The target is the replication protein RepA from Candidatus Thorarchaeota: MAEEKSYSRRKPSKLMRIRDLSAKITEPVRIMGIVVDSSPGSAVIQDIFDDVKKAKKIQVSVEGTLEIKHKYMLIGEVTEKKIEGGKELRLNATIAHNIDTFDIALYKEALEMEEQVTRSMIG

The starting binder is a nanobody (VHH) of 116 residues: QLQLVESGGGLVQAGGSLRLSCTASGSNFPMGWFRQGPGKEREFVAVINSAGTRTYYVDSVKGRFTISRDNAKNTLYLQMNSLKSEDTAVYYCAAGNFLKDDADYWGKGTRVTVSS

Structure prediction before any mutation:
């Protein structure tokens, strides 16, 4: 009954900014970022949609080795690992696609327009 | 915190070679090189991942420069071959997560002058 509306939160993935991720998210998410460090089975991914000084990073487990400085779209589940001094979010990625040829600027504009429409509907 | 000390800069003839070194107080992070030429903004040159197995270069140095690291010695290298006058710059060792010409830690730089 009411579950059809909440069912949208069970979609395979939703594009999110890394700064908006939390351990409360139980469905897979999609992020887009640049590889700032890599090793077999893991990478550190920084969000490409935020200002350089504010862009958050996330540790990712992933099959294979992602190429440093290259851009990827990643899909996976968010988990939380306790570390010294706090907590660290992790993404367990099942899909990683190179998006170096993707029009990131167009994607960012679409996200900003979506946010602008949301504010208009509320206000 | 993290200390980065560059060495190996100097005067070299065009077409020549030079190897830069950077000693770090640790090795558990990506490292790289930036440079700042006379009257120019600092620009990215090359980066190597923390494991030393993946590299990325700015197009202008591809095929001429080789970045490498020795994690047992906490040392980063830049082998510069076929040097050109436009490679004249102060070269900075950098470490940490790299995002669009910015890094977490910086050395003080070593000067490279390529004469014609």
């Amino acid at each position: 009954m009411a579950e059809e509306k909440s069912y949208s939160r069970r979609k395979p993935s939703k594009l999110m900014r890394i700064r908006d991720l939390s351990a409360k998210i139980t469905e897979p998410v999609r992020i887009m970022g640049i590889v700032v460090d890599s090793s077999p089975g893991s990478a550190v991914i920084q969000d490409i949609f935020d200002d350089v000084k504010k862009a958050k990073k996330i540790q990712v487990s992933v099959e294979g080795t992602l190429e440093i400085k290259h851009k990827y779209m990643l899909i996976g589940e968010v988990t939380e690992k306790k570390i010294e001094g706090g907590k660290e979010l992790r993404l367990n990625a099942t899909i990683a696609h190179n998006i170096d040829t993707f029009d990131i600027a167009l994607y960012k504009e679409a996200l900003e327009m979506e946010e602008q429409v949301t504010r208009s509907m509320i206000g | 915190q993290l200390q980065l000390v560059e060495s190996g800069g100097g005067l070299v003839q065009a077409g020549g070679s030079l190897r830069l070194s950077c000693t770090a107080s640790g090795s558990n992070f990506p490292m790289g090189w930036f440079r700042q030429g006379p009257g120019k903004e600092r620009e990215f040159v090359a980066v190597i991942n923390s494991a030393g197995t993946r590299t990325y270069y700015v197009d202008s140095v591809k095929g001429r420069f080789t970045i490498s690291r020795d994690n047992a010695k906490n040392t980063l290298y830049l082998q510069m071959n076929s040097l050109k006058s436009e490679d004249t710059a102060v070269y900075y060792c950098a470490a940490g997560n790299f995002l669009k010409d910015d890094a977490d830690y910086w050395g003080k730089g070593t000067r490279v002058t390529v004469s014609s």

The site to consider on RepA spans Ile34 to Pro40 and Thr65 to His70, along with Gln46 and Lys57. Its strands and loops mix hydrophobic, polar and charged side chains.

All structures here are computed, and each effect on binding is a judgment of a modelled interface rather than a measurement. Numbering runs sequentially along each chain, not by an antibody scheme. Each design is made from and compared with the current lead, the best so far, which is initially the starting nanobody.

## Design 1: N97F/F98L

Does N97F/F98L improve or worsen binding to RepA?

Result: It worsens predicted binding. In CDR3, the binder's third recognition loop, a polar amide becomes an aromatic ring while the neighboring ring becomes aliphatic. Neither the starting nanobody nor this variant is placed reliably on RepA, so contacts cannot explain the decline.

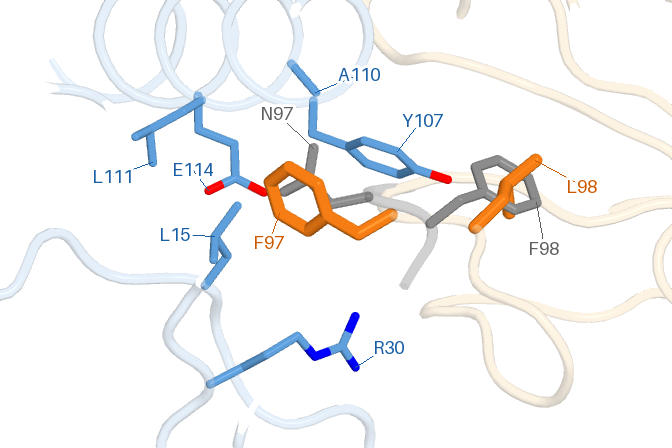
N97F/F98L near target Leu15, Arg30, Tyr107, Leu111 and Glu114 (blue), with old side chains in gray overlaid on the new pose and new ones in orange. Here and below, any dashes link polar atoms that lie close in one sampled model; the discussion ignores those that don't recur across predictions.

## Design 2: S50Y

Would S50Y be worth keeping for binding?

Result: No, predicted binding declines. A small hydroxyl side chain in the binder's CDR2 gives way to a bulky phenol. With no dependable pose for either version, we cannot tell whether size is the problem.

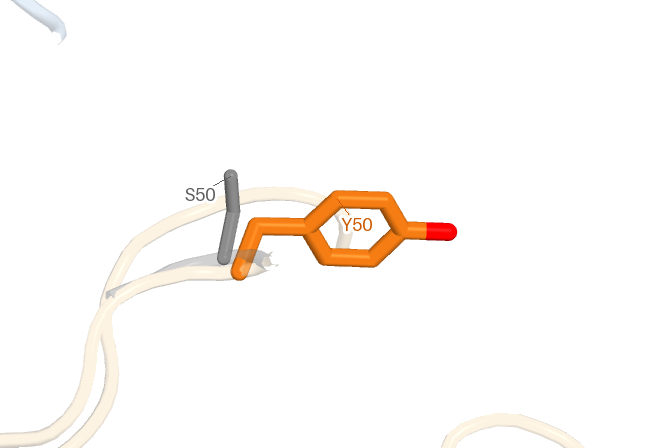
S50Y, with the old binder overlaid on the new pose and no target residue close enough to draw.

## Design 3: S50N

How does S50N change binding?

Result: It erodes predicted binding. Asparagine keeps binder position 50 polar and adds much less bulk than tyrosine, yet it also falls behind serine. The binder's placement remains uncertain.

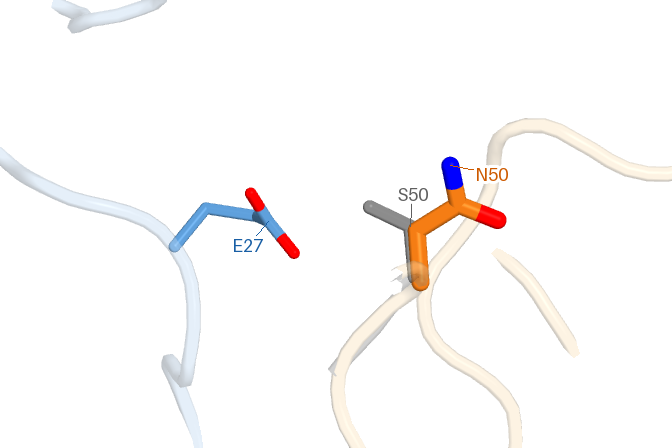
S50N overlaid in the new pose, near target Glu27.

## Design 4: P30A

If we make P30A, do we lose affinity?

Result: Yes, predicted affinity falls. Proline restricts the backbone of the binder's CDR1, and alanine lifts that restriction. A looser loop might be the cost, but there are no trustworthy contacts to check this against.

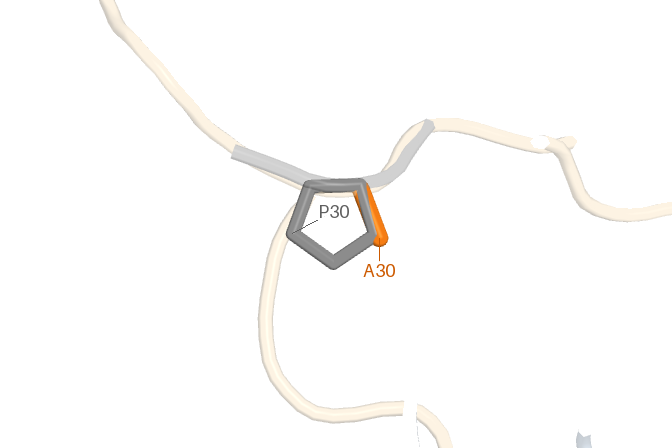
P30A overlaid in the new pose, with no target residue within drawing range.

## Design 5: P30N

Does P30N make the binder–target association less stable?

Result: Yes, the modelled association is less stable. A polar replacement for binder Pro30 loses ground just as a nonpolar one does. This hints that proline itself matters, though the docking is unresolved.

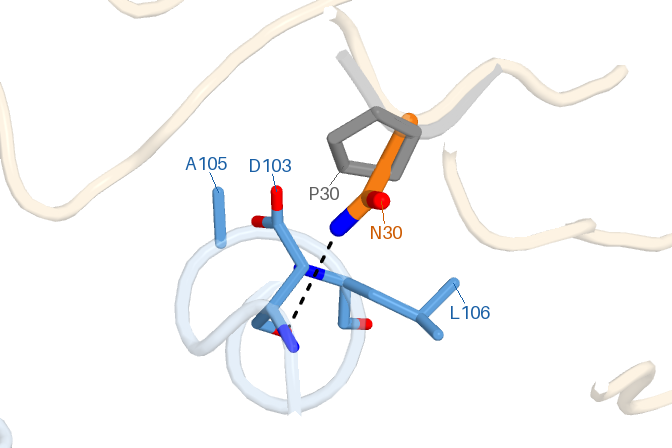
P30N overlaid in the new pose, near target Asp103, Ala105 and Leu106.

## Design 6: L99F

Is binding better or worse with L99F?

Result: It is predicted to be worse. This position in the binder's CDR3 stays hydrophobic but takes on a larger, flat ring. Neither model settles on a pose that would show why this hurts.

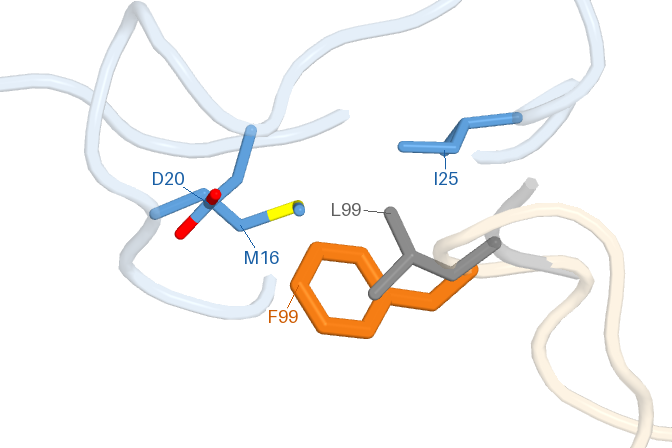
L99F overlaid in the new pose, near target Met16, Asp20 and Ile25.

## Design 7: S50A

If S50A were adopted, would it be worth keeping?

Result: No, computed binding declines. Alanine removes the hydroxyl of binder Ser50, and with it the side chain's ability to hydrogen bond. No partner for that hydroxyl can be identified from these uncertain models.

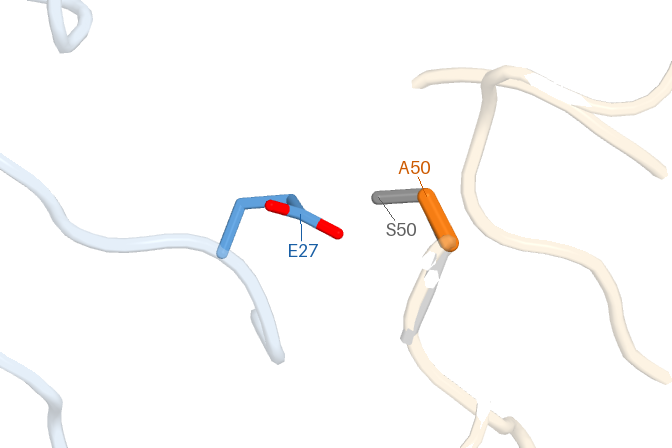
S50A overlaid in the new pose, near target Glu27.

## Design 8: F29Y/S50V

What does F29Y/S50V do to binding?

Result: It weakens predicted binding. The binder gains a hydroxyl on a CDR1 ring and trades one in CDR2 for a branched hydrocarbon. The pose is doubtful, and neither substitution can be blamed separately.

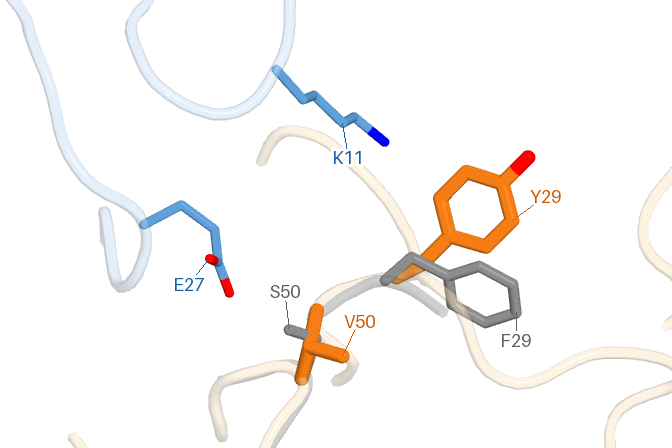
F29Y/S50V overlaid in the new pose, near target Lys11 and Glu27.

## Design 9: L99V

Does L99V cost us affinity?

Result: Yes, affinity is expected to fall. Valine shortens this CDR3 side chain and moves its branch next to the binder's backbone. Without a credible docking, the loss has no structural explanation.

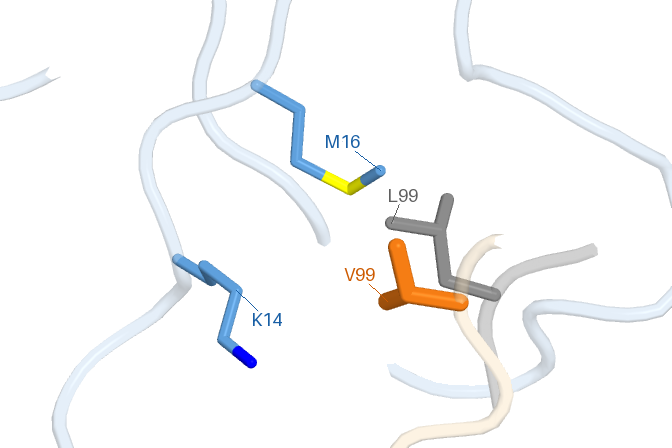
L99V overlaid in the new pose, near target Lys14 and Met16.

## Design 10: V47W

Does V47W destabilize the association?

Result: Yes, the complex is predicted to be less stable. The largest aromatic side chain replaces a compact one just before the binder's CDR2. Crowding is conceivable, but the poses are too uncertain to show it.

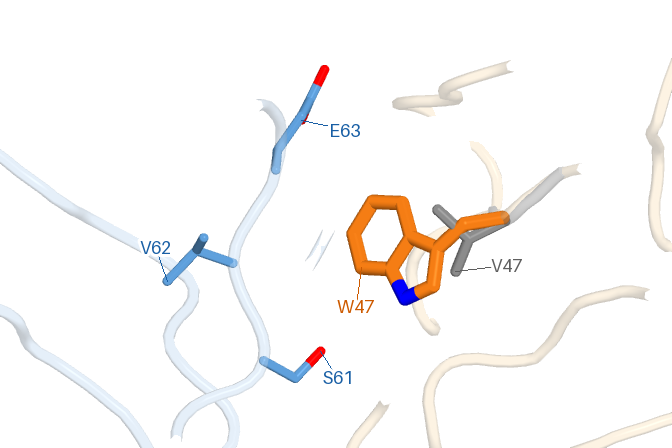
V47W overlaid in the new pose, near target Ser61, Val62 and Glu63.

## Design 11: D102N

Does D102N help or harm binding?

Result: It harms predicted binding. The substitution removes a negative charge from the binder's CDR3 with little change in shape. Again no reliable contacts are available, and the starting nanobody remains the current lead.

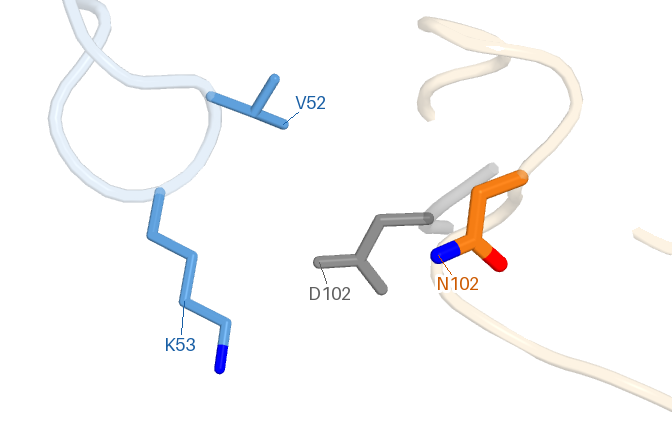
D102N with target Val52 and Lys53.

## Design 12: R54Q/K100N

Would R54Q/K100N be worth adopting?

Result: Yes, predicted binding improves greatly. Two long, positively charged binder side chains become shorter, neutral amides, and the nanobody now takes a well-defined pose. In CDR2, binder Gln54 hydrogen bonds to the backbone of target Leu66 and Ile68. In CDR3, binder Asn100 rests against target Val52.

Amides suit exposed backbone because they both donate and accept hydrogen bonds. Shedding positive charge may also ease the approach to a site bearing lysines. Neither substitution is tested alone, so they share the credit, and both carry forward into the current lead.

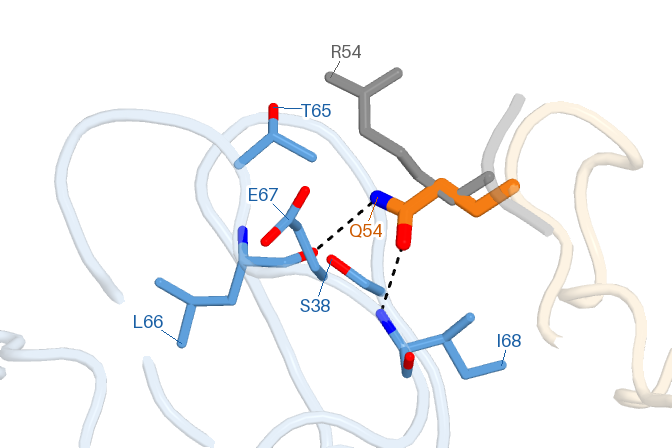
R54Q with target Ser38 and Thr65 through Ile68.

## Design 13: N49H/Y56Q

How does N49H/Y56Q affect binding?

Result: It erodes predicted binding severely. In the current lead, binder Asn49 in CDR2 hydrogen bonds to the backbone of target Ser38, while binder Tyr56 lies against target Lys69 and His70. The variant no longer docks convincingly. Histidine may miss the hydrogen bond geometry, and glutamine lacks tyrosine's broad face, but their effects cannot be separated.

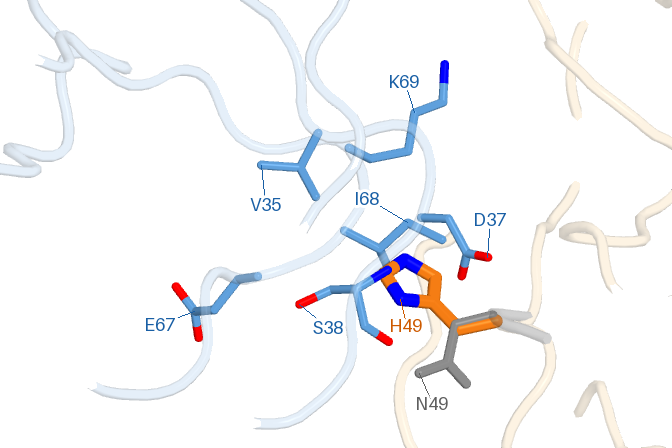
N49H laid onto the earlier pose, with target Val35, Asp37, Ser38 and Glu67 through Lys69.

## Design 14: L99V

If we make L99V with R54Q/K100N in place, do we lose affinity?

Result: No, we gain predicted affinity. Binder Leu99 touches target Ile34, Gln46 and Val52, whereas Val99 sits against target Ile34 and Val36. Elsewhere, binder Pro30 gains contact with target Ile68, and binder Asn97 loses contact with target Lys57.

The shorter side chain plausibly fits this hydrophobic strand more snugly, and it joins the current lead. The same substitution is unfavorable in design 9, so its value depends on the rest of the binder.

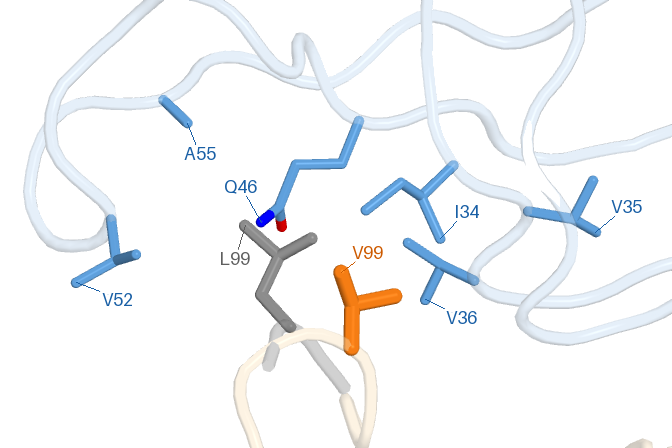
L99V with target Ile34 through Val36, Gln46, Val52 and Ala55.

## Design 15: P30Y

Does P30Y make the association less stable?

Result: Yes, the predicted association is far less stable. Binder Pro30 nestles against target Asp37 and Ile68, and tyrosine touches both while also reaching target Val36. Binder Asn97 and Val99, however, lose their contacts with that valine.

New contacts from binder Gln54 to target Ile68 and from binder Val99 to target Val52 evidently do not compensate. The large ring may be displacing CDR3 from its hydrophobic foothold.

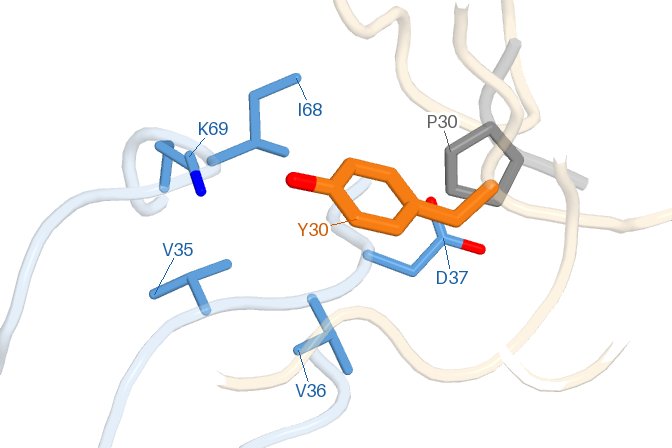
P30Y with target Val35 through Asp37, Ile68 and Lys69.

## Design 16: Q54S

Does Q54S improve or worsen binding?

Result: It improves predicted binding. In the current lead, binder Gln54 simply leans on target Thr65, without the backbone bonds seen in design 12. Ser54 hydrogen bonds to target Glu67 and the backbone of target Ile68, and fits against both residues. Binder Asn49 also gains contact with target Ile68, and binder Ala51 with target Ser39.

A short polar side chain seems to let CDR2 settle closer to RepA. Ser54 is carried forward.

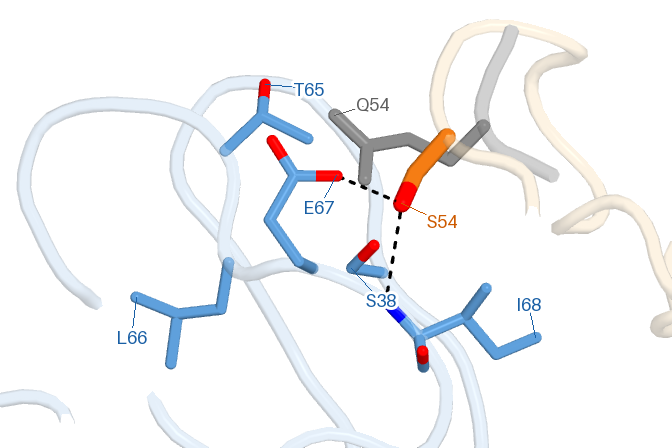
Q54S with target Ser38 and Thr65 through Ile68.

## Design 17: P30Q

Would P30Q be worth keeping?

Result: No, predicted binding declines sharply. Binder Pro30 rests on target Asp37 and Ile68, but with flexible, polar glutamine the whole pose becomes unreliable. Alanine, asparagine, tyrosine and glutamine all fall short here, suggesting that proline's compact shape and backbone restraint are hard to replace.

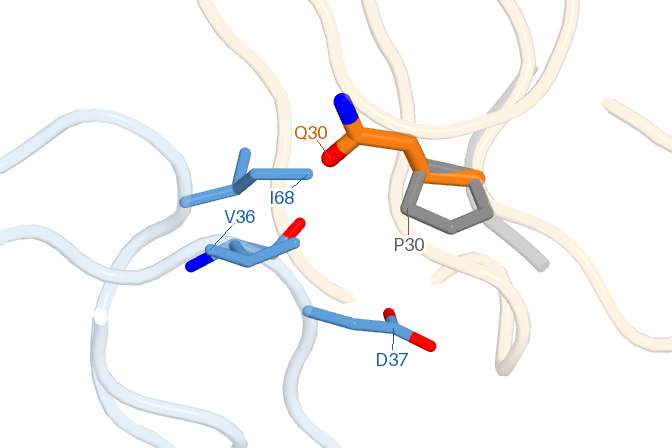
P30Q laid onto the earlier pose, with target Val36, Asp37 and Ile68.

## Design 18: N100T

What does N100T change about binding?

Result: It leaves predicted binding about as it is. In the current lead, binder Asn100 only grazes target Gln46, while threonine makes contact with target Val52. That contact brings no clear benefit, perhaps because the position is peripheral, and the substitution is not kept.

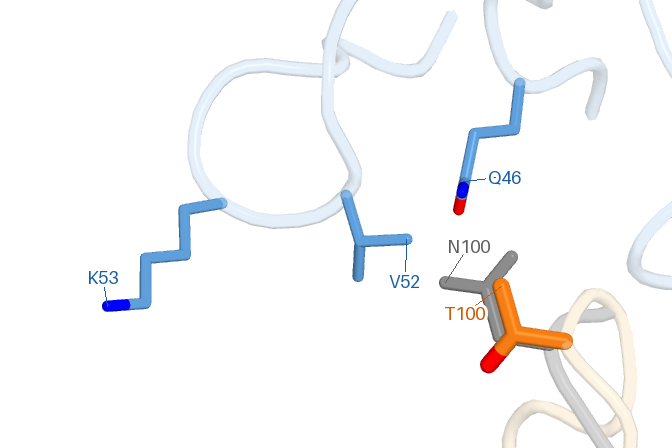
N100T with target Gln46, Val52 and Lys53.

## The overall best design

Design 16 ranks highest, with far better predicted binding than the start and a confidently modelled interface. It carries R54S/L99V/K100N.

Its sequence is: QLQLVESGGGLVQAGGSLRLSCTASGSNFPMGWFRQGPGKEREFVAVINSAGTSTYYVDSVKGRFTISRDNAKNTLYLQMNSLKSEDTAVYYCAAGNFVNDDADYWGKGTRVTVSS

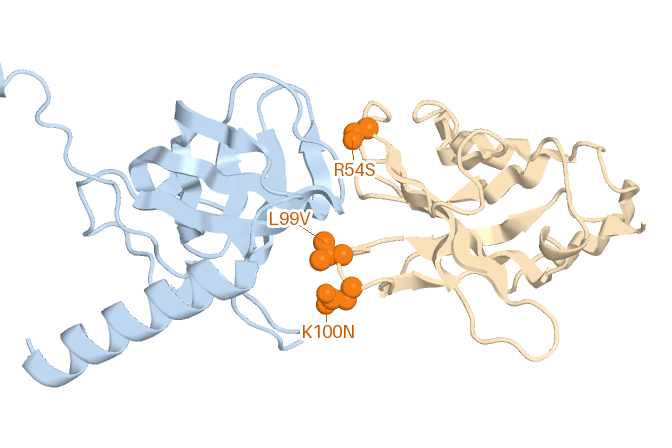
The whole final complex, with RepA in pale blue, the binder in pale orange and the side chains of R54S/L99V/K100N as orange spheres.

## What RepA wants from a binder

The predictions favor short polar side chains in CDR2. Binder Asn49 hydrogen bonds to target Ser38, binder Ser50 to target Asp37, and binder Ser54 to target Glu67 and the Ile68 backbone.

Beside this network, they favor compact nonpolar residues. Binder Pro30 and Val47 cover target Ile68, and binder Val99 meets target Ile34 and Val36. Binder Asn97 also touches that valine while hydrogen bonding to target Gln46.

Target Lys69 draws aromatic and acidic partners in the model. Binder Phe44 and Tyr56 lie against it, the backbone of binder Phe98 hydrogen bonds to it, and binder Asp101 forms a salt bridge with it, although no design tests these contacts singly. At binder position 100, neutral asparagine and threonine serve about equally.

The predictions disfavor replacing binder Pro30, changing Asn49 and Tyr56 together, and retaining the positively charged pair at 54 and 100. Large rings at binder positions 47, 50 and 99 also fare poorly, but those results come from designs without a settled pose and may not transfer to this interface.